# Designing a minibinder around an exposed phenylalanine

A phenylalanine sits on a strand in the middle of this binding site, with a tryptophan and a tyrosine nearby. This aromatic patch belongs to our target, the ribonuclease H1 N-terminal domain-containing protein from Boletus edulis BED1.

Target sequence: MPVVTAPPVPTLLDSPVTTVKVNGQTIYRKTYKGTDFDVPKEDSEGPFYVITKGYRIGIIDNWGVASDAVTGVSGAVFCKVDTMEAALAKMLRAIDSKAAKVLEKK

Starting minibinder, 74 residues: MKKFSDEEIKEVVEAAAGQSGKGDDPEYNKWVESNIKAANEGDDTAKENLKAILKAAEEEGLEKLAEFIRKVLA

The predicted pose of the binder on its target:
């Protein structure tokens, strides 16, 4: 039997990696201190959009997808970083400081 | 009542893209330009988007873009 491995994801943490299907699309997630956040596929070359406050939070490597999380959202916080390592550091720092928050649409 | 011309807005966005090394993400740059234009014309949703863009510009060190956005929001 061929082993179907989980999709490649960044493994910069000891936390488990999960996948979730939304409307037939696969979303990769990691958990840090009880907070779930999006991560791109393991071999992503960017760009990396770090969303710490928005309709969903995490690291997204496509502006078409990232914009849905922040457009028309009061209090959205994001930035673009050059590397996955920097993106992950920013995301974890936001979680540690209690700045990371999934916001609701008005 | 527009404060700034479309040419001024395009120039600021293009300069920021060149400064950051992020000029090869045209969908992001187009989204930023579109929001500045709409906010310049009084669109309140675009002004909310600009608040997030301003924070991103400050975090990324894009001071000319940040300063321009502050003027648009003033």
């Amino acid at each position: 039997m061929p082993v179907v491995t989980a999709p490649p994801v960044p493994t910069l943490l000891d936390s488990p990696v999960t996948t979730v299907k939304v409307n037939g699309q696969t979303i990769y997630r990691k958990t840090y201190k009880g907070t779930d956040f999006d991560v791109p596929k393991e071999d992503s070359e960017g760009p990396f959009y770090v969303i710490t406050k928005g309709y969903r939070i995490g690291i997204i490597d496509n502006w078409g997808v990232a914009s849905d999380a922040v457009t028309g959202v009061s209090g959205a916080v994001f930035c673009k970083v050059d590397t996955m390592e920097a993106a992950l550091a920013k995301m974890l720092r936001a979680i540690d400081s209690k700045a990371a928050k999934v916001l609701e649409k008005k | 009542m527009k404060k700034f011309s479309d040419e001024e807005i395009k120039e600021v966005v293009e300069a920021a893209a060149g400064q950051s090394g992020k000029g090869d993400d045209p969908e992001y740059n187009k989204w930023v330009e579109s929001n500045i234009k709409a906010a310049n014309e009084g669109d309140d949703t675009a002004k909310e988007n600009l608040k997030a863009i301003l924070k991103a510009a400050e975090e990324e060190g894009l001071e000319k873009l940040a300063e321009f956005i502050r003027k648009v929001l003033a």

All structures and outcomes here are computed, and no experiment backs them.

At the start, binder Tyr28 and Trp31 on helix 2 lie against target Trp63 and Phe78, while Ala52 and Ala56 meet Phe78 from helix 3. Each candidate makes a few swaps in the template, the best binder so far. Residues belong to the binder unless marked as the target's.

## p.Asp25Tyr + p.Glu60Gln

The predicted effect of p.Asp25Tyr + p.Glu60Gln on binding is strongly negative. In the template, loop residue Asp25 hydrogen-bonds to target Tyr49, and Glu60 on helix 3 to the backbone of target Lys80. The candidate has no reliable docking, perhaps because these bonds are disturbed.

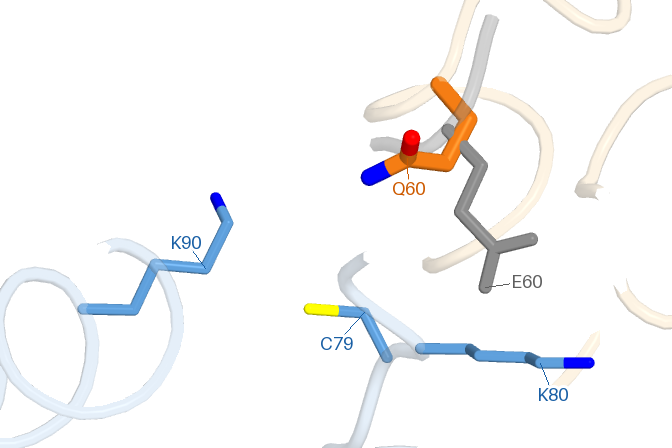
The p.Glu60Gln swap overlaid on the template's pose, with the old side chain gray, the new one orange, and target Cys79, Lys80 and Lys90 blue. Each close-up shows one of several predicted models, with close polar atoms joined by dashes; only those that persist from model to model count as bonds in the text.

## p.Asp25Arg + p.Glu27Gly + p.Ala52Gln

If p.Asp25Arg + p.Glu27Gly + p.Ala52Gln is tested, it is expected to come out far behind the template. No convincing complex emerges. Arginine reverses the charge beside target Tyr49, glycine may loosen helix 2, and glutamine may crowd the spot where Ala52 meets target Ala76 and Phe78.

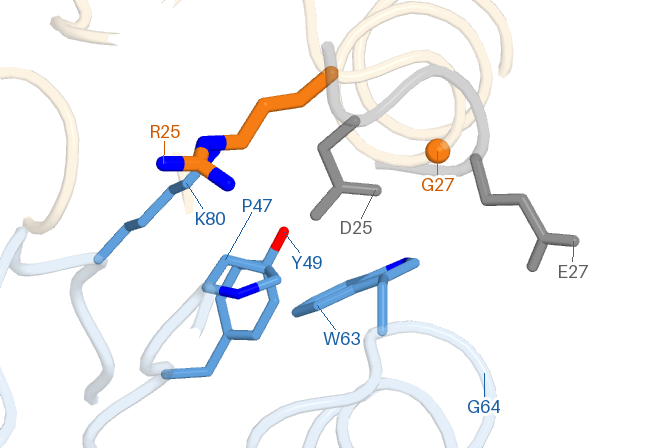
Overlay of p.Asp25Arg + p.Glu27Gly on the template's pose, near target Tyr49, Trp63 and Gly64.

## p.Ala52Met + p.Glu60Leu

Predicted outcome of p.Ala52Met + p.Glu60Leu: it greatly destabilizes the complex. The binder's placement becomes uncertain. Methionine is hydrophobic but may be too long for alanine's place against target Phe78, and leucine cannot reproduce Glu60's hydrogen bond to the target backbone.

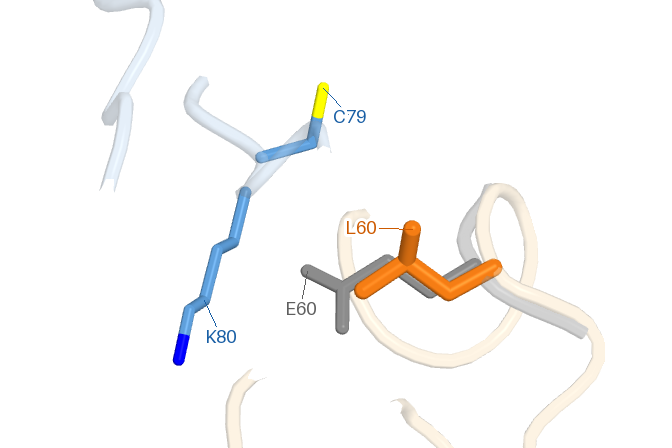
Overlay of p.Glu60Leu on the template's pose, near target Cys79 and Lys80.

## p.Ile53Val + p.Lys55Gly

With p.Ile53Val + p.Lys55Gly, predicted binding goes up. On helix 3, Val53 only grazes target Phe78, as isoleucine does, and Gly55 gives up a faint contact with target Val77. Elsewhere, Glu27 settles against target Trp63 and Trp31 leaves target Phe78. These contacts do not clearly explain the gain. The candidate becomes the template.

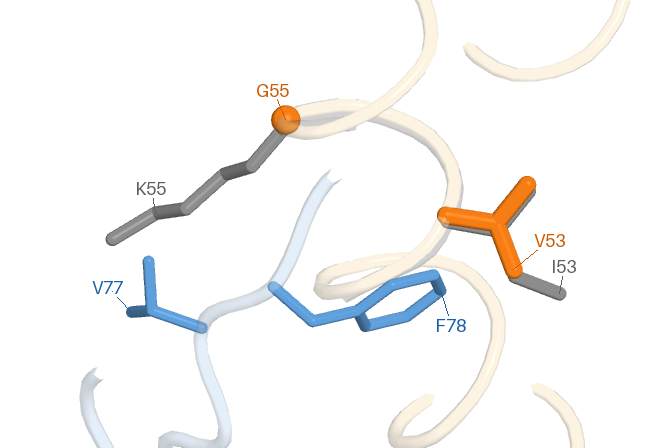
The p.Ile53Val + p.Lys55Gly swaps beside target Val77 and Phe78.

## p.Lys22Arg + p.Tyr28Ser

In this binder, p.Lys22Arg + p.Tyr28Ser sharply reduces predicted binding. No dependable arrangement is found. Loop residue Lys22 touches target Asp82 and bonds to the backbone of target Glu45, and arginine at least keeps its charge. Serine is the likelier problem, since it removes the ring lying against target Tyr49, Trp63 and Phe78.

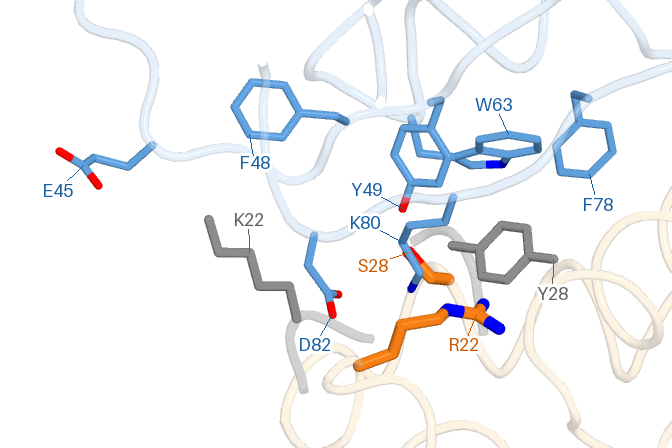
Overlay of p.Lys22Arg + p.Tyr28Ser on the template's pose, near target Glu45, Tyr49, Trp63, Phe78 and Asp82.

## p.Lys22Ala + p.Trp31Tyr + p.Ala56Asn

The computed effect of p.Lys22Ala + p.Trp31Tyr + p.Ala56Asn on binding is positive. Ala22 drops the bond to target Glu45 and nestles against target Lys80, Val81 and Asp82. Tyr31 keeps the contact with target Trp63 and the hydrogen bond to target Thr71, while its other packing shifts from target Val70 and Thr71 to Ser67.

Asn56 still rests on target Phe78 and Cys79 and adds a bond to the backbone of target Lys80. Glu60 loses its own bond there, and Glu59 packs less against target Lys90. A short polar side chain plausibly suits this exposed strand, though no swap can take sole credit. All three enter the template.

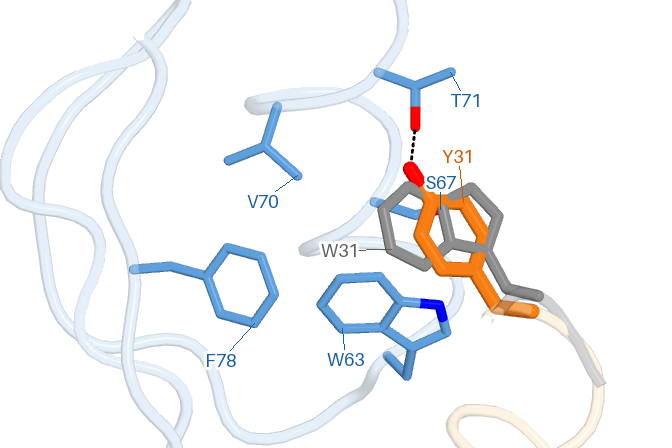
The p.Trp31Tyr swap among target Trp63, Ser67, Val70, Thr71 and Phe78.

## p.Glu41Ala + p.Ala74Gln

If tested, p.Glu41Ala + p.Ala74Gln is expected to come out ahead of the template. Neither position 41 on helix 2 nor position 74 at the chain's end holds a lasting target contact, before or after, so the interface offers no explanation. Both swaps are kept.

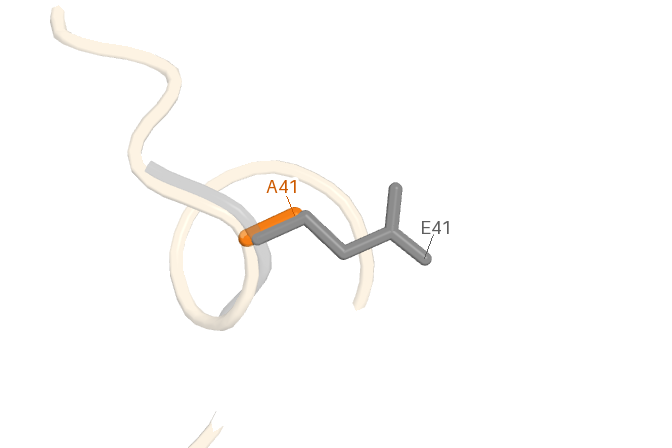
The p.Glu41Ala swap, with no target residue close enough to draw.

## p.Asp25Asn + p.Glu27Leu + p.Tyr28Arg

Modelled outcome of p.Asp25Asn + p.Glu27Leu + p.Tyr28Arg: a far less stable complex. The binder cannot be placed with confidence. Two acids disappear, one beside target Pro47 and Tyr49 and one against target Trp63. Arginine also brings a charge to the aromatic patch, probably a poor substitute for Tyr28's ring.

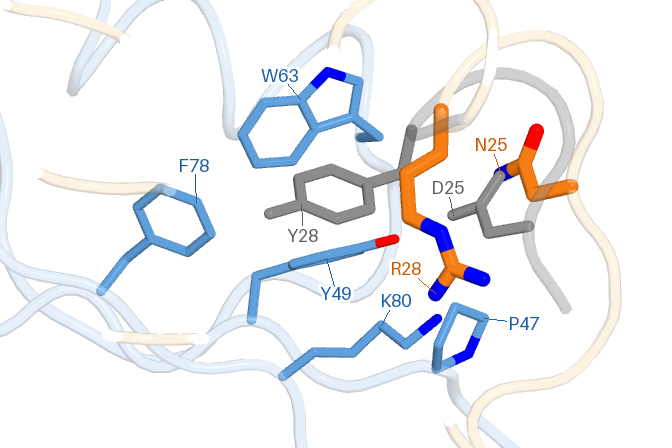
Overlay of p.Tyr28Arg + p.Asp25Asn on the template's pose, near target Pro47, Tyr49, Trp63 and Phe78.

## p.Gly21Lys + p.Asn56Ser

With p.Gly21Lys + p.Asn56Ser, predicted binding stays about where it is. Loop position 21 only brushes target Asp82 either way. Ser56 preserves asparagine's packing and its bond to the backbone of target Lys80, suggesting that either small polar residue can do this job. Nearby packing shifts without a net gain, and the template stands.

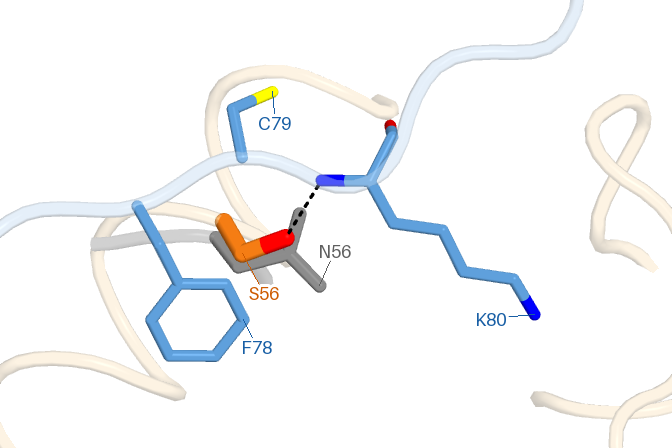
The p.Asn56Ser swap beside target Phe78, Cys79 and Lys80.

## p.Glu27Leu + p.Tyr31Ser

In this binder, p.Glu27Leu + p.Tyr31Ser greatly reduces modelled binding. Both original residues lean on target Trp63, and without them no clear docking appears. Serine has a hydroxyl, but is probably too short to cover that ring and reach target Thr71.

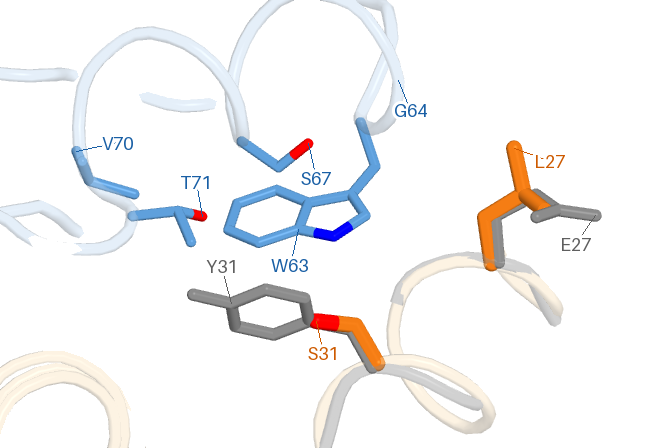
Overlay of p.Tyr31Ser + p.Glu27Leu on the template's pose, near target Trp63, Ser67 and Thr71.

## p.Asn49Ser + p.Ala52Glu

The predicted effect of p.Asn49Ser + p.Ala52Glu on binding is heavily negative. No trustworthy complex results. On helix 3, Asn49 touches target Thr71 and bonds to the backbone of target Gly72, which serine may not reach. Glutamate likely forces bulk and charge against the nonpolar target Ala76 and Phe78.

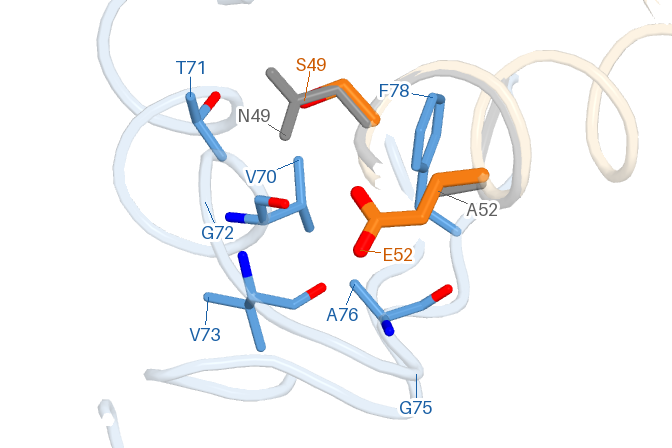
Overlay of p.Ala52Glu + p.Asn49Ser on the template's pose, near target Thr71, Gly72, Ala76 and Phe78.

## p.Tyr31Asn + p.Glu60Gln

If tested, p.Tyr31Asn + p.Glu60Gln is predicted to fall far behind the template. Its position on the target is unresolved. Glu60 hardly reaches target Lys80 in this template, so suspicion falls on losing Tyr31, whose ring and hydroxyl link target Trp63 and Thr71.

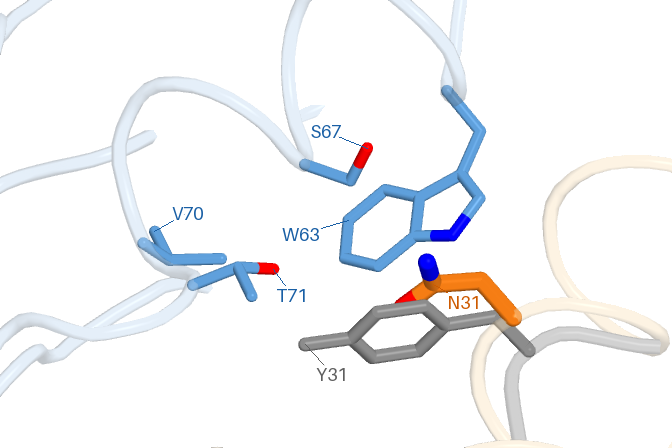
The p.Tyr31Asn swap with target Trp63, Ser67, Val70 and Thr71.

## p.Tyr31Trp + p.Asn56Leu

Computed outcome of p.Tyr31Trp + p.Asn56Leu: it strongly destabilizes the complex. Both positions keep their packing partners, but their hydrogen bonds to target Thr71 and the Lys80 backbone vanish. Glu48's bond to target Ser74 goes too, as do loop contacts with target Pro47 and Asp82. Earlier templates accommodate Trp31, so the trouble may lie with leucine or with the combination.

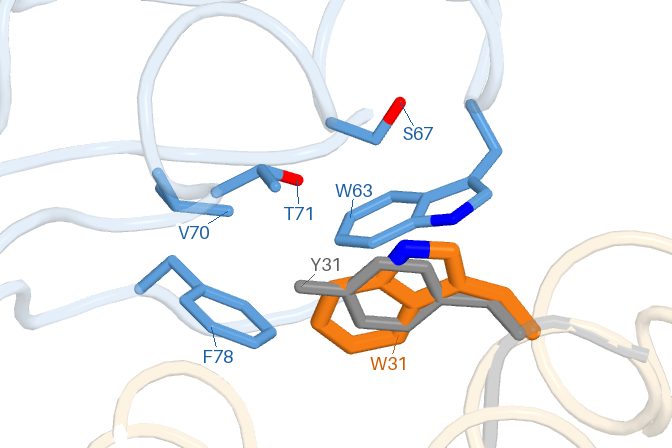
The p.Tyr31Trp swap near target Trp63, Ser67 and Thr71.

## p.Asn49Gly + p.Ala52Asp + p.Glu59Lys

With p.Asn49Gly + p.Ala52Asp + p.Glu59Lys, predicted binding drops steeply. No credible docking remains, and each helix 3 swap could contribute. Glycine removes the side chain that bonds to target Gly72, aspartate puts charge beside target Phe78, and lysine replaces a salt bridge to target Lys90 with likely repulsion.

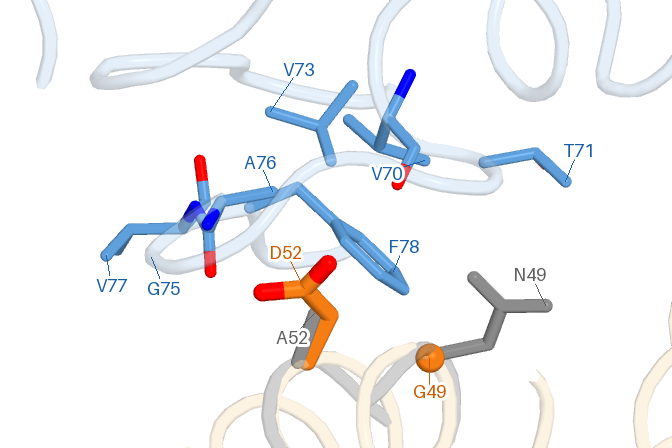
Overlay of p.Asn49Gly + p.Ala52Asp on the template's pose, near target Thr71, Ala76 and Phe78.

## p.Met1Ser + p.Glu48Ile

In this binder, p.Met1Ser + p.Glu48Ile boosts predicted binding. Position 1 has no persistent target contact in either form. On helix 3, Glu48 touches and hydrogen-bonds to target Ser74, whereas Ile48 lies along target Gly72, Val73 and Ser74. Broader packing on this loop may outweigh the lost bond. Meanwhile, Glu60 regains contact with target Lys80 and Tyr31 leaves target Ser67. Both swaps join the template.

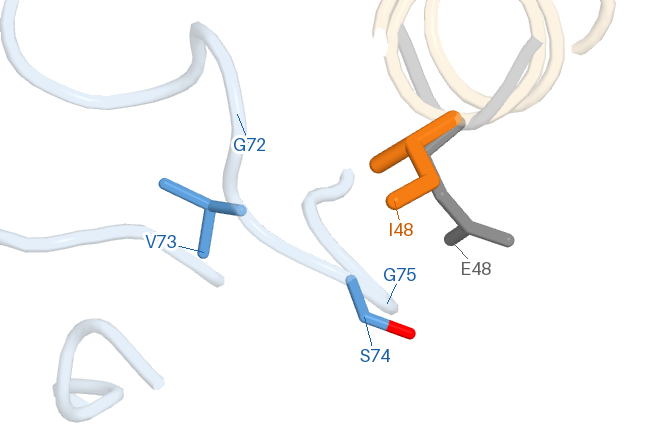
The p.Glu48Ile swap beside target Gly72, Val73, Ser74 and Gly75.

## p.Glu27Val + p.Tyr28Phe

The modelled effect of p.Glu27Val + p.Tyr28Phe on binding is roughly neutral. Val27 still touches target Trp63, and Phe28 keeps tyrosine's aromatic partners while adding target Lys80. This suggests that the ring at 28 matters more than its hydroxyl, and that 27 need not be acidic. The template is unchanged.

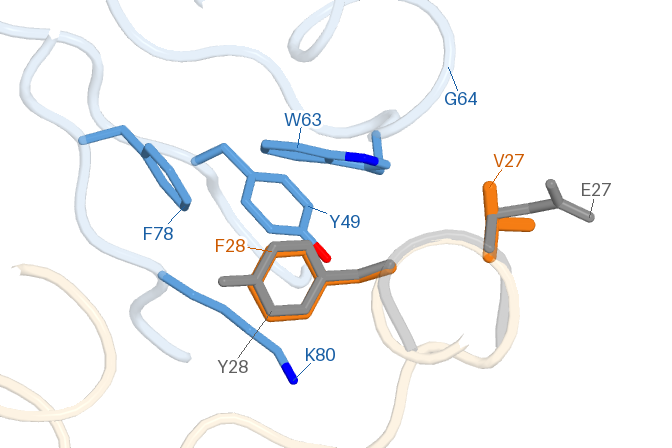
The p.Tyr28Phe + p.Glu27Val swaps among target Tyr49, Trp63, Phe78 and Lys80.

## p.Ser20Asp + p.Asp25Val + p.Tyr31Met

If tested, p.Ser20Asp + p.Asp25Val + p.Tyr31Met is expected to trail the template by a wide margin. The binder finds no well-defined seat. The original residues hydrogen-bond to target Lys80, Tyr49 and Thr71, respectively. Valine cannot make such a bond, and methionine is an unlikely replacement for either tyrosine's hydroxyl or its ring.

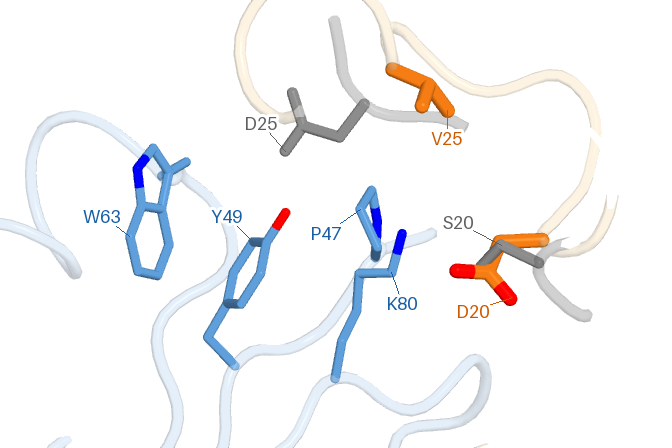
Overlay of p.Asp25Val + p.Ser20Asp on the template's pose, near target Pro47, Tyr49 and Lys80.

## p.Tyr28Phe + p.Tyr31His + p.Asn56Phe

Predicted outcome of p.Tyr28Phe + p.Tyr31His + p.Asn56Phe: a much less stable complex. His31 touches target Trp63 without bonding to target Thr71, and Phe56 touches target Lys80 without bonding to its backbone. Phe28 loses target Tyr49, and Ser20 and Ala22 shed contacts too. Since Phe28 is tolerated alongside Val27, the swaps at 31 and 56 are likelier causes.

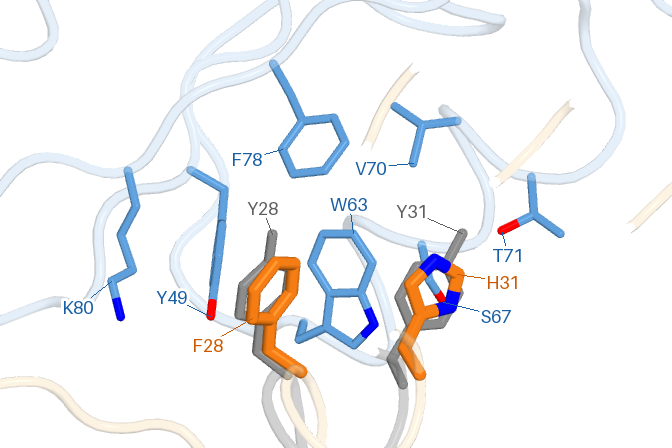
The p.Tyr28Phe + p.Tyr31His swaps near target Tyr49, Trp63, Thr71 and Phe78.

## What this target wants

The best design is the template produced by p.Met1Ser + p.Glu48Ile, and it is predicted to bind far better than the start. It also carries p.Lys22Ala + p.Trp31Tyr + p.Glu41Ala + p.Ile53Val + p.Lys55Gly + p.Ala56Asn + p.Ala74Gln.

Final sequence: SKKFSDEEIKEVVEAAAGQSGAGDDPEYNKYVESNIKAANAGDDTAKINLKAVLGNAEEEGLEKLAEFIRKVLQ

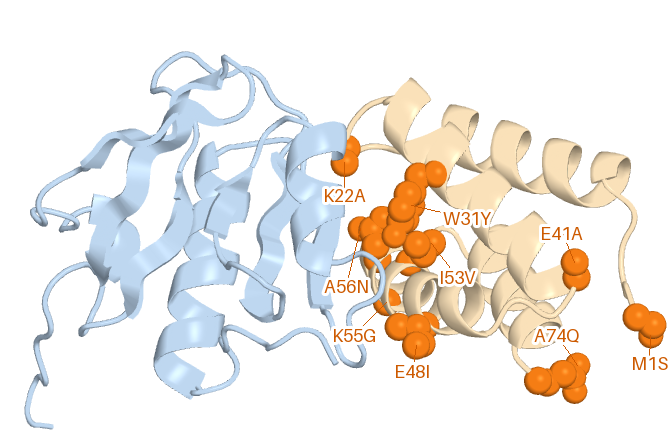
The final complex, with the target pale blue, the binder pale orange, and side chains that differ from the start as orange spheres.

Every candidate combines swaps, so preferences at single positions are inferences. At the center, the predictions favor tyrosine or phenylalanine at binder position 28, against target Tyr49, Trp63 and Phe78. They favor tyrosine at 31, which spans target Trp63 and Thr71, and a small alanine at 52 against target Ala76 and Phe78.

Around that core, they favor asparagine or serine at 56 for the backbone of target Lys80, Asp25 for target Tyr49, Asn49 for the backbone of target Gly72, and Glu59 opposite target Lys90. Nonpolar Ala22 and Ile48 appear to suit the edges.

The predictions argue against bulk or charge at 52, nonaromatic residues at 28 or 31, large hydrophobic residues at 56, and replacing Asp25. Overall, they favor covering the aromatic patch with rings while preserving the hydrogen bonds right beside it.